How does a nanobody grip a surface where greasy side chains sit right beside charged ones? This site on the bacterial small ribosomal subunit protein bS6 spans strands, a loop and a helix, and mixes leucine, valine and isoleucine with glutamate, arginine and lysine. Covering the first group is usually favorable, while covering the second means making up for the water they lose.

The target sequence: MSELKDNIRLFETVYIIRPNLDEEGVDKTIEAVEEFMKGQNCEILSTEKKGRKRLAYEVKKMRDGYYVHTVFKAGPEAIAQLKRMMSLSEDVIRELTIAVPKAALEAQA

The starting nanobody: QLQLVESGGGLVQAGGSLRLSCTASGSVFAMGWFRQGPGKEREFVAVIVVIFGNTYYVDSVKGRFTISRDNAKNTLYLQMNSLKSEDTAVYYCAAVDDKDDPDYFYWGKGTRVTVSS

Structure prediction before any mutation:
């Protein structure tokens, strides 16, 4: 058995694409993120284009932008690389990635 | 230390409904329900990823149970419809308060659900 199978988890990420990109720029940004994820051996389960939003959920100020929500399977090293890639991107202005409790993965058999 | 207080358990006839509640004392990243039936291991029932609102269910309850959350009250709900005798269990509220330790659950004391024929 590969050690990678034992380390695979279900993750969710929401990332915000800067508001001044048109639909083509948004699509290219999503494509770049998903190609990076595939290169890190992530298994993308779903990606939802949430659209242009202004949200006031957090202690911090709202972020205008295009919101994307992706559910995926990945190992821990892929998560670190994804967060780094998005933090260095000029087009992704914010991300939040969280692991889903392992119990939910087992139920998704 | 995060504390969870459940309520809503009771005796109900098969085919009936119950709604469980769980109030958390602090911020959480995920909340969910587990249950332990007589002579069985504790099993996962449902979880909500609080910030994103996405939900996950064990197959045996899909379509019958709905997990939801009232963010203002910091309260988790489990709406249980079409109850069956095999749903008889102690139901435990569970929560994760640290996104970097997502499997370290805080647990409530449990609330008993009994489904009679």
């Amino acid at each position: 058995m590969s050690e990678l199978k034992d380390n695979i988890r279900l993750f969710e990420t929401v990332y915000i694409i800067r508001p001044n990109l048109d639909e083509e720029g948004v699509d290219k940004t999503i494509e770049a993120v998903e190609e990076f994820m595939k290169g890190q051996n992530c298994e993308i389960l779903s990606t939802e284009k949430k659209g242009r939003k202004r949200l006031a959920y957090e202690v911090k100020k709202m972020r205008d932008g295009y919101y994307v929500h992706t559910v995926f399977k990945a190992g821990p090293e892929a998560i670190a690389q994804l967060k780094r890639m998005m933090s260095l991107s000029e087009d992704v202005i914010r991300e939040l990635t969280i692991a889903v409790p392992k119990a939910a993965l087992e139920a998704q058999a | 230390q995060l504390q969870l207080v459940e309520s809503g358990g009771g005796l109900v006839q098969a085919g009936g409904s119950l709604r469980l509640s769980c109030t958390a004392s602090g911020s959480v990243f995920a909340m969910g329900w587990f249950r332990q039936g007589p002579g069985k291991e504790r099993e996962f029932v449902a979880v909500i990823v609080v910030i994103f609102g996405n939900t996950y269910y064990v197959d045996s309850v899909k379509g019958r149970f709905t997990i939801s959350r009232d963010n203002a009250k910091n309260t988790l709900y489990l709406q249980m419809n079409s109850l069956k005798s095999e749903d008889t269990a102690v139901y435990y509220c569970a929560a994760v308060d640290d996104k970097d330790d997502p499997d370290y659950f805080y647990w409530g004391k449990g609330t008993r659900v009994t489904v009679s024929s």

However plausible they look, the structures and binding effects here are all computed, not measured. Numbering runs sequentially along each chain rather than by an antibody scheme, and residues belong to the binder unless marked as the target's. Each design edits the best one so far, the baseline.

## V47→I + Y56→R

Is binding diminished in the V47→I + Y56→R design? Yes, it is predicted to fall sharply. Y56 lies against target L10, E12, V100, A104 and Q108 and hydrogen-bonds to that glutamate, while V47 only grazes target P101 and A104. The variant cannot be placed reliably. Arginine could in principle pair with glutamate, but probably makes a poor substitute for the ring's broad packing.

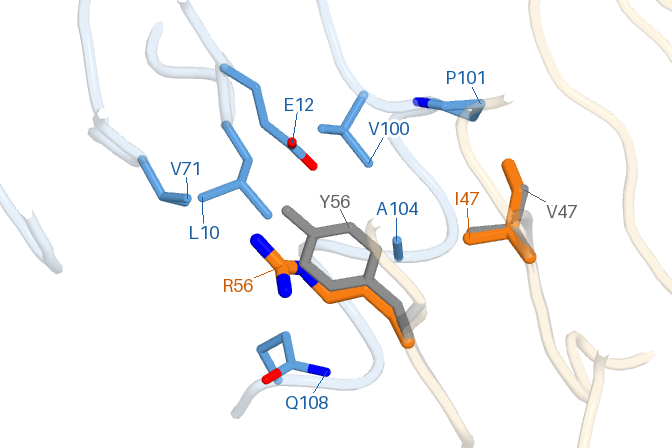
Y56→R + V47→I overlaid on the baseline pose near target L10, E12 and A104, with old side chains gray, new ones orange and target residues blue. These views use one predicted model apiece and draw its polar contacts as dashes; the discussion ignores those that don't recur across predictions.

## P102→V + F105→L

Does P102→V + F105→L reduce affinity? Yes, the modelled affinity drops. The binder shifts, and V102 reaches target F11, I79, K83 and T97, replacing proline's packing against target A99 with a backbone hydrogen bond. But L105 loses the phenylalanine's hold on target P101, and F34, F44 and F52 each give up a contact. The losses apparently outweigh the gains.

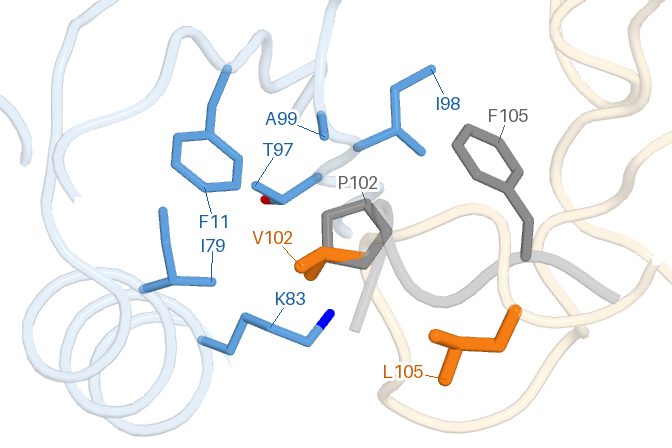
P102→V + F105→L near target F11, I79, K83, T97 and A99, with the old binder overlaid on the new pose.

## N54→T + D100→N

At a best estimate, does N54→T + D100→N strengthen, weaken or preserve binding? It strengthens it, by this prediction, and both edits enter the baseline. Threonine keeps asparagine's hydrogen bond and packing with target E12, while position 100 makes no lasting contact either way. Elsewhere, F29 meets target I98 as V49 leaves it, and I51 meets target Y57. Branched threonine may present its hydrogen bond more rigidly, though either edit could be responsible.

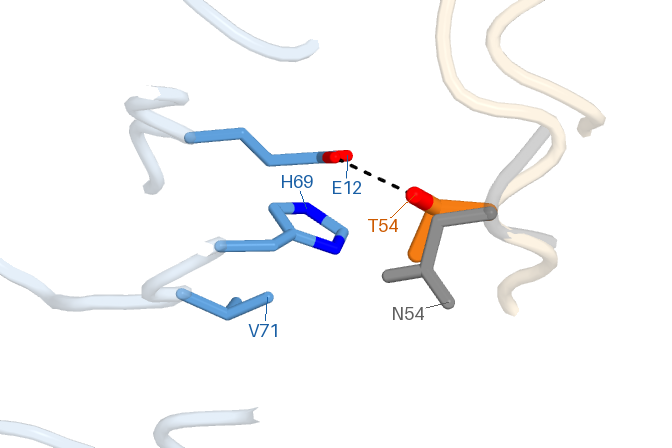
N54→T beside target E12, H69 and V71.

## A30→L + I51→Y

Would dropping A30→L + I51→Y mean missing a better binder? No, predicted binding declines. Leucine turns a glancing touch on target P101 into real packing, and P102 settles against target A99. However, Y51 trades isoleucine's contacts with target Y57 and V59 for target L96, which may be a poor exchange.

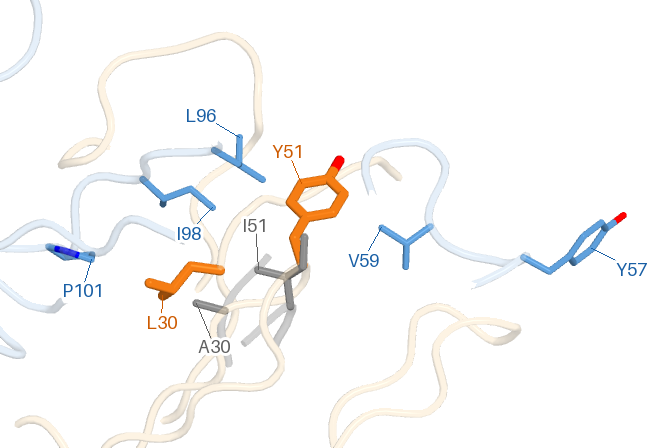
I51→Y + A30→L with target Y57, V59, L96 and P101.

## T54→L + P102→W

Would one anticipate T54→L + P102→W binding less well than the baseline? Yes, far weaker binding is predicted, and no dependable pose emerges. Leucine cannot supply threonine's hydrogen bond to target E12. Tryptophan puts a large double ring where proline only skims target R9, A99 and P101. Either could upset the fit.

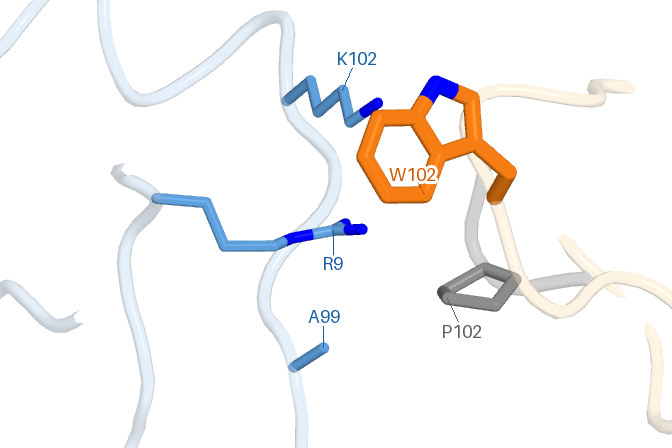
P102→W overlaid on the baseline pose near target R9, A99 and K102.

## V96→P + F105→Y

Might V96→P + F105→Y bind more poorly? Yes, much poorer binding is expected. Both positions loosen on target P101: valine's light touch disappears, and tyrosine merely brushes the ring that phenylalanine rested against. The binder also moves, with F52 leaving target L96 and meeting target H69. Proline may distort the backbone, or the added hydroxyl may suit this nonpolar spot badly.

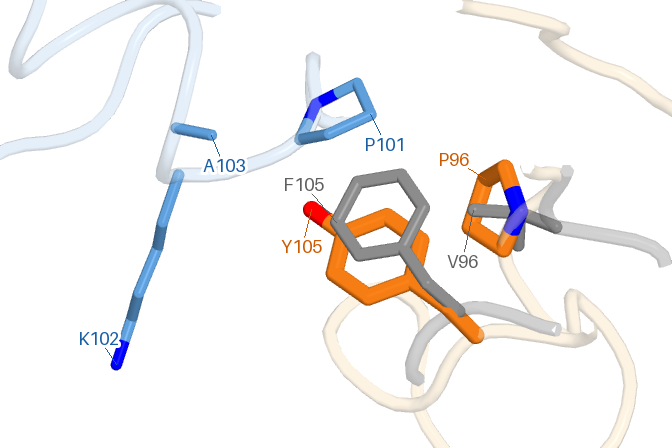
F105→Y + V96→P beside target P101, K102 and A103.

## V49→R + P102→F

Is binding diminished with V49→R + P102→F? Yes, severely, according to the prediction, which finds no convincing placement. V49 normally sits against target V100, a small hydrophobic pairing that a long, charged arginine would plausibly disrupt. Phenylalanine also replaces proline's compact ring near target A99, so the blame cannot be assigned.

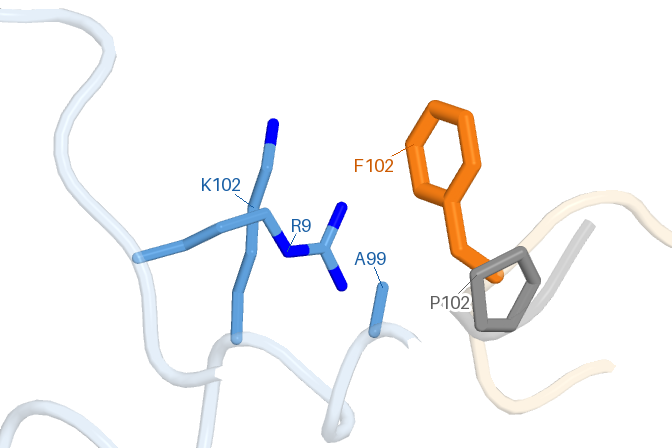
P102→F overlaid on the baseline pose near target R9, A99 and K102.

## F29→M + P102→L

Does F29→M + P102→L reduce affinity? Yes, computed affinity falls a long way. M29 keeps phenylalanine's contact with target I98, and L102 presses on target I98 and A99 more than proline did. Yet the pose changes, and D103 loses its hydrogen bond to the backbone of target K102. Proline's rigidity may be what holds its neighbor in position.

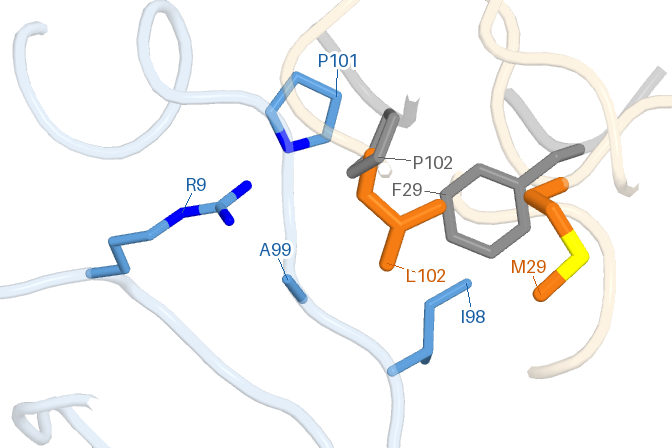
P102→L + F29→M with target R9, I98, A99 and P101.

## T54→Q + Y56→L

Is T54→Q + Y56→L likeliest to strengthen, weaken or preserve binding? The computed estimate is a large weakening, with no trustworthy pose. Both original residues hydrogen-bond to target E12. Glutamine still could, although its reach is longer. Leucine cannot, and it probably covers less of target L10, V100, A104 and Q108 than tyrosine does.

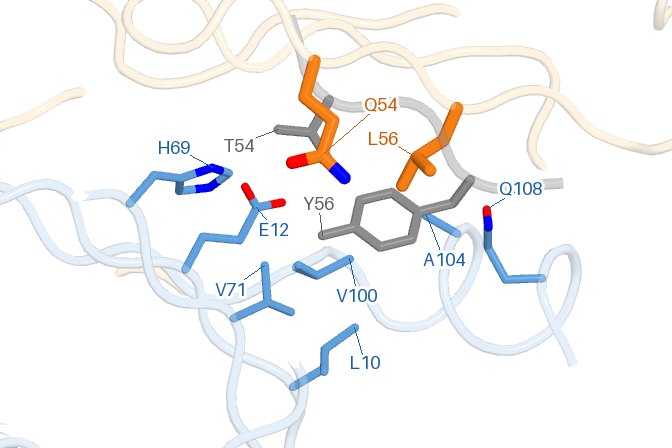
Y56→L + T54→Q among target L10, E12, V100, A104 and Q108.

## V49→Y + F105→V

If we left out V49→Y + F105→V, would we miss a better binder? No, modelled binding declines steeply, and the bound arrangement is uncertain. Tyrosine may crowd the space where V49 meets target V100, while valine may be too short to replace F105 against target P101.

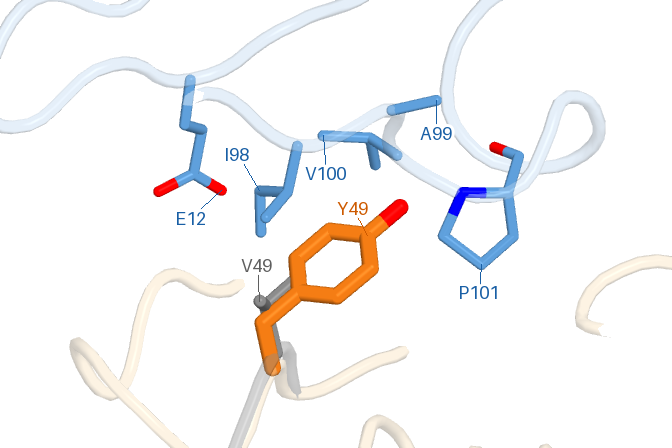
V49→Y overlaid on the baseline pose near target E12, I98 and V100.

## V28→T + F29→M

Should we anticipate weaker binding from V28→T + F29→M? No, better binding is predicted, and this becomes the baseline. Position 28 has no stable contact before or after. M29 only brushes target I98, A99 and P101, where phenylalanine leaned on the isoleucine, but A30 now packs against target P101 and V49 against target I98. Flexible methionine may let them settle closer, or threonine may better suit position 28. Since F29→M is acceptable here, P102→L looks like the culprit in their earlier pairing.

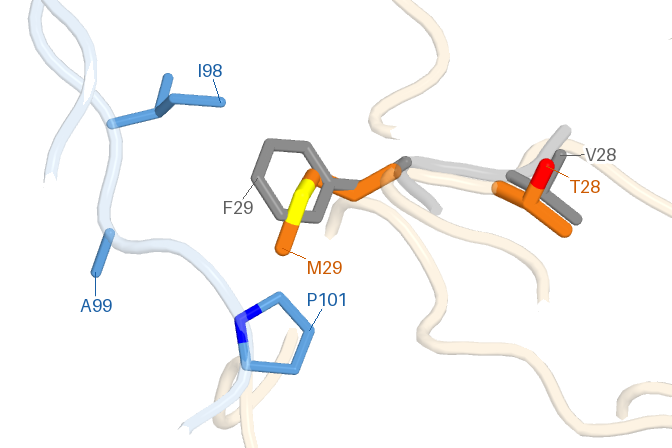
F29→M + V28→T near target I98, A99 and P101.

## D97→E + Y104→N

Might D97→E + Y104→N be expected to bind more poorly? No, it is expected to bind better, and both edits carry forward. Neither position steadily touches the target before or after, and V49 loses its packing against target I98. The contacts do not explain this gain.

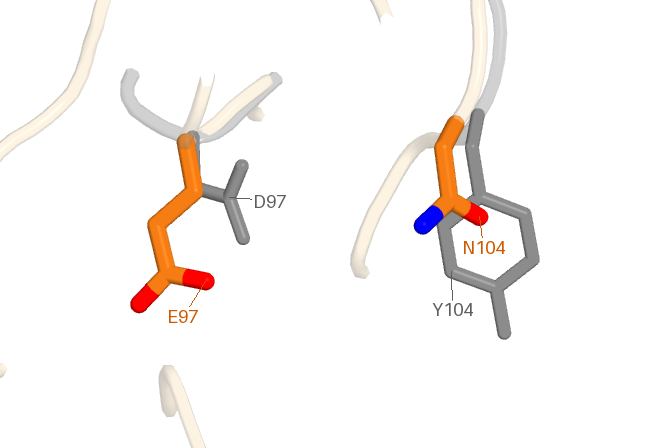
D97→E + Y104→N, with no target residue close enough to draw.

## F52→V + D103→W

Is binding diminished by F52→V + D103→W? Yes, the predicted loss is large, and no reliable pose remains. F52 spans target E12, V14, L96 and I98, a patch that valine is probably too small to cover. D103 forms a salt bridge with target R9 and accepts a hydrogen bond from the backbone of target K102. Tryptophan's side chain can do neither.

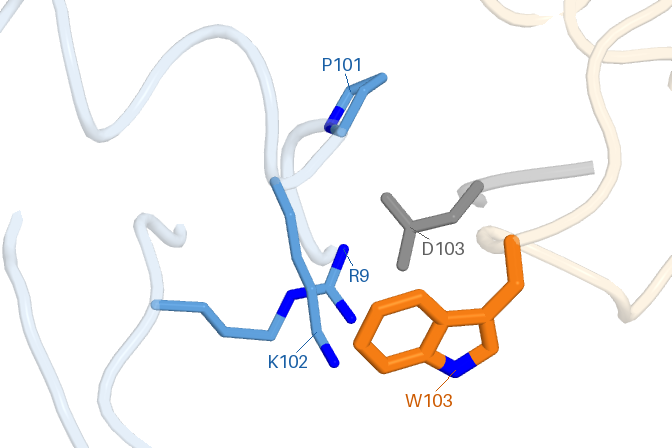
D103→W overlaid on the baseline pose near target R9, P101 and K102.

## K99→V + P102→Y

Does K99→V + P102→Y lower affinity? Yes, modelled affinity is far lower. Valine firms up lysine's faint contact with target I98, tyrosine reaches target P101 as well as proline's partner A99, and D103 gains a salt bridge to target K102. These additions do not account for the decline, which may instead reflect the loss of proline's backbone constraint.

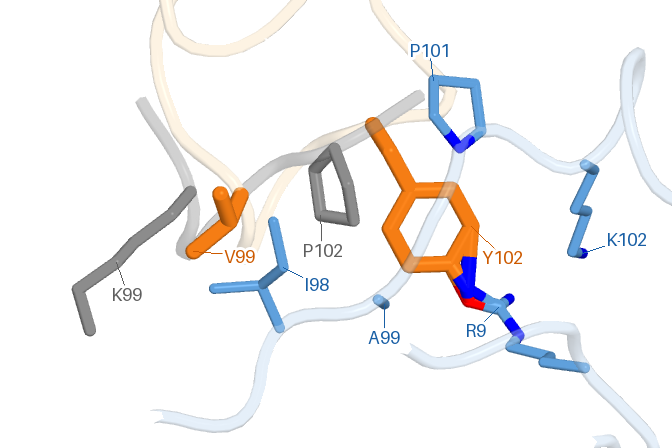
P102→Y + K99→V with target I98, A99, P101 and K102.

## I51→Y + P102→Y

What is the best estimate for I51→Y + P102→Y: stronger, weaker or unchanged binding? Much weaker, as computed. Y51 rests on target L96 and I98, which isoleucine only grazes in this baseline, and M29, V49 and N71 pick up contacts. But Y102 loses proline's contact with target A99, and V49 leaves target V100. Extra packing elsewhere seems not to compensate for loosening on this target loop.

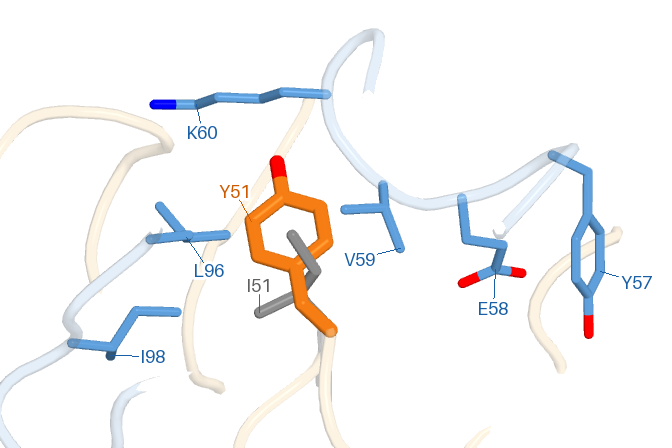
I51→Y near target Y57, V59, L96 and I98.

## F52→L + V96→T

Would skipping F52→L + V96→T cost us a better binder? No, predicted binding drops heavily. Leucine retains target E12, V14 and I98 but misses target L96, and threonine loses valine's slight touch on target P101. The aromatic ring's breadth may matter, although the two edits are not tested apart.

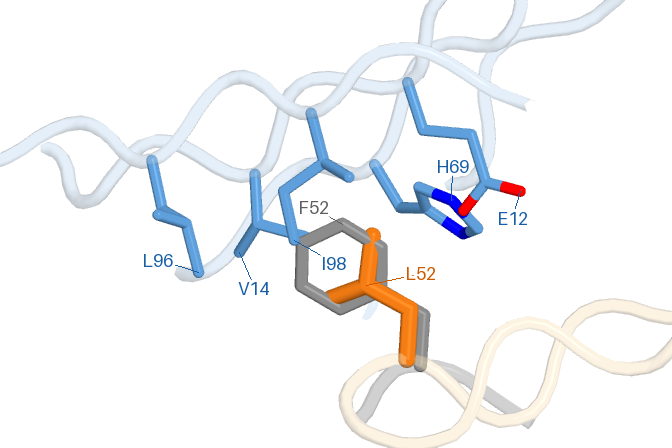
F52→L among target E12, V14, L96 and I98.

## M29→Y + K99→R

Would one anticipate M29→Y + K99→R binding less well? No, comparable binding is predicted, so the baseline stays. Both old side chains touch the target only lightly. Y29 packs against target I98 and hydrogen-bonds to the backbone of target A99, while R99 forms a salt bridge with target E58. The cost of stripping water from these polar groups may cancel their benefit.

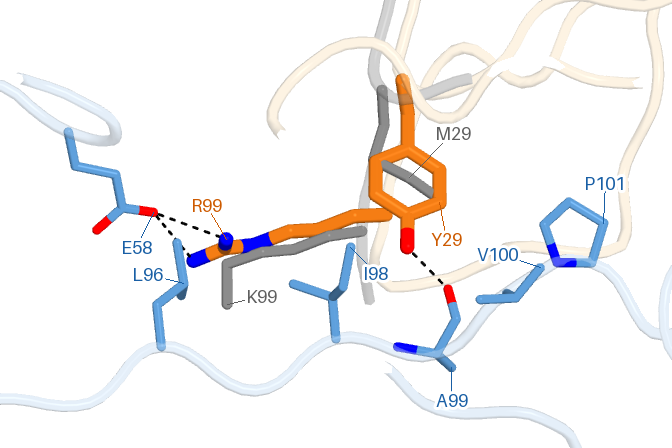
M29→Y + K99→R with target E58, I98 and A99.

## What this target wants

The overall best design carries V28→T + F29→M + N54→T + D97→E + D100→N + Y104→N. Its interface is confidently modelled, and it is predicted to bind far better than the start.

Its sequence: QLQLVESGGGLVQAGGSLRLSCTASGSTMAMGWFRQGPGKEREFVAVIVVIFGTTYYVDSVKGRFTISRDNAKNTLYLQMNSLKSEDTAVYYCAAVEDKNDPDNFYWGKGTRVTVSS

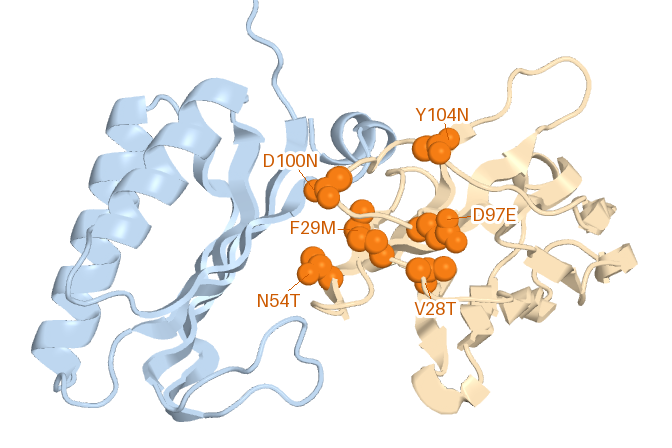
The final complex, with the target pale blue, the binder pale orange and side chains that differ from the start as orange spheres.

The predictions favor broad aromatic coverage: F52 across target V14, L96 and I98, Y56 between target L10 and the helix, and F105 on target P101. F34 and F44, never varied, also lie against that helix. Compact residues fit along the target loop, with V49 at target V100 and P102 at target A99. The target's charges get polar partners, as T54 and Y56 hydrogen-bond to target E12 and D103 pairs with target R9.

The predictions argue against shrinking the rings at 52, 56 and 105, enlarging V49, removing those polar partners or replacing P102, though paired edits make each lesson an inference. More contacts are no guarantee of better predicted binding. The favored designs preserve this core and mostly adjust residues around its edge.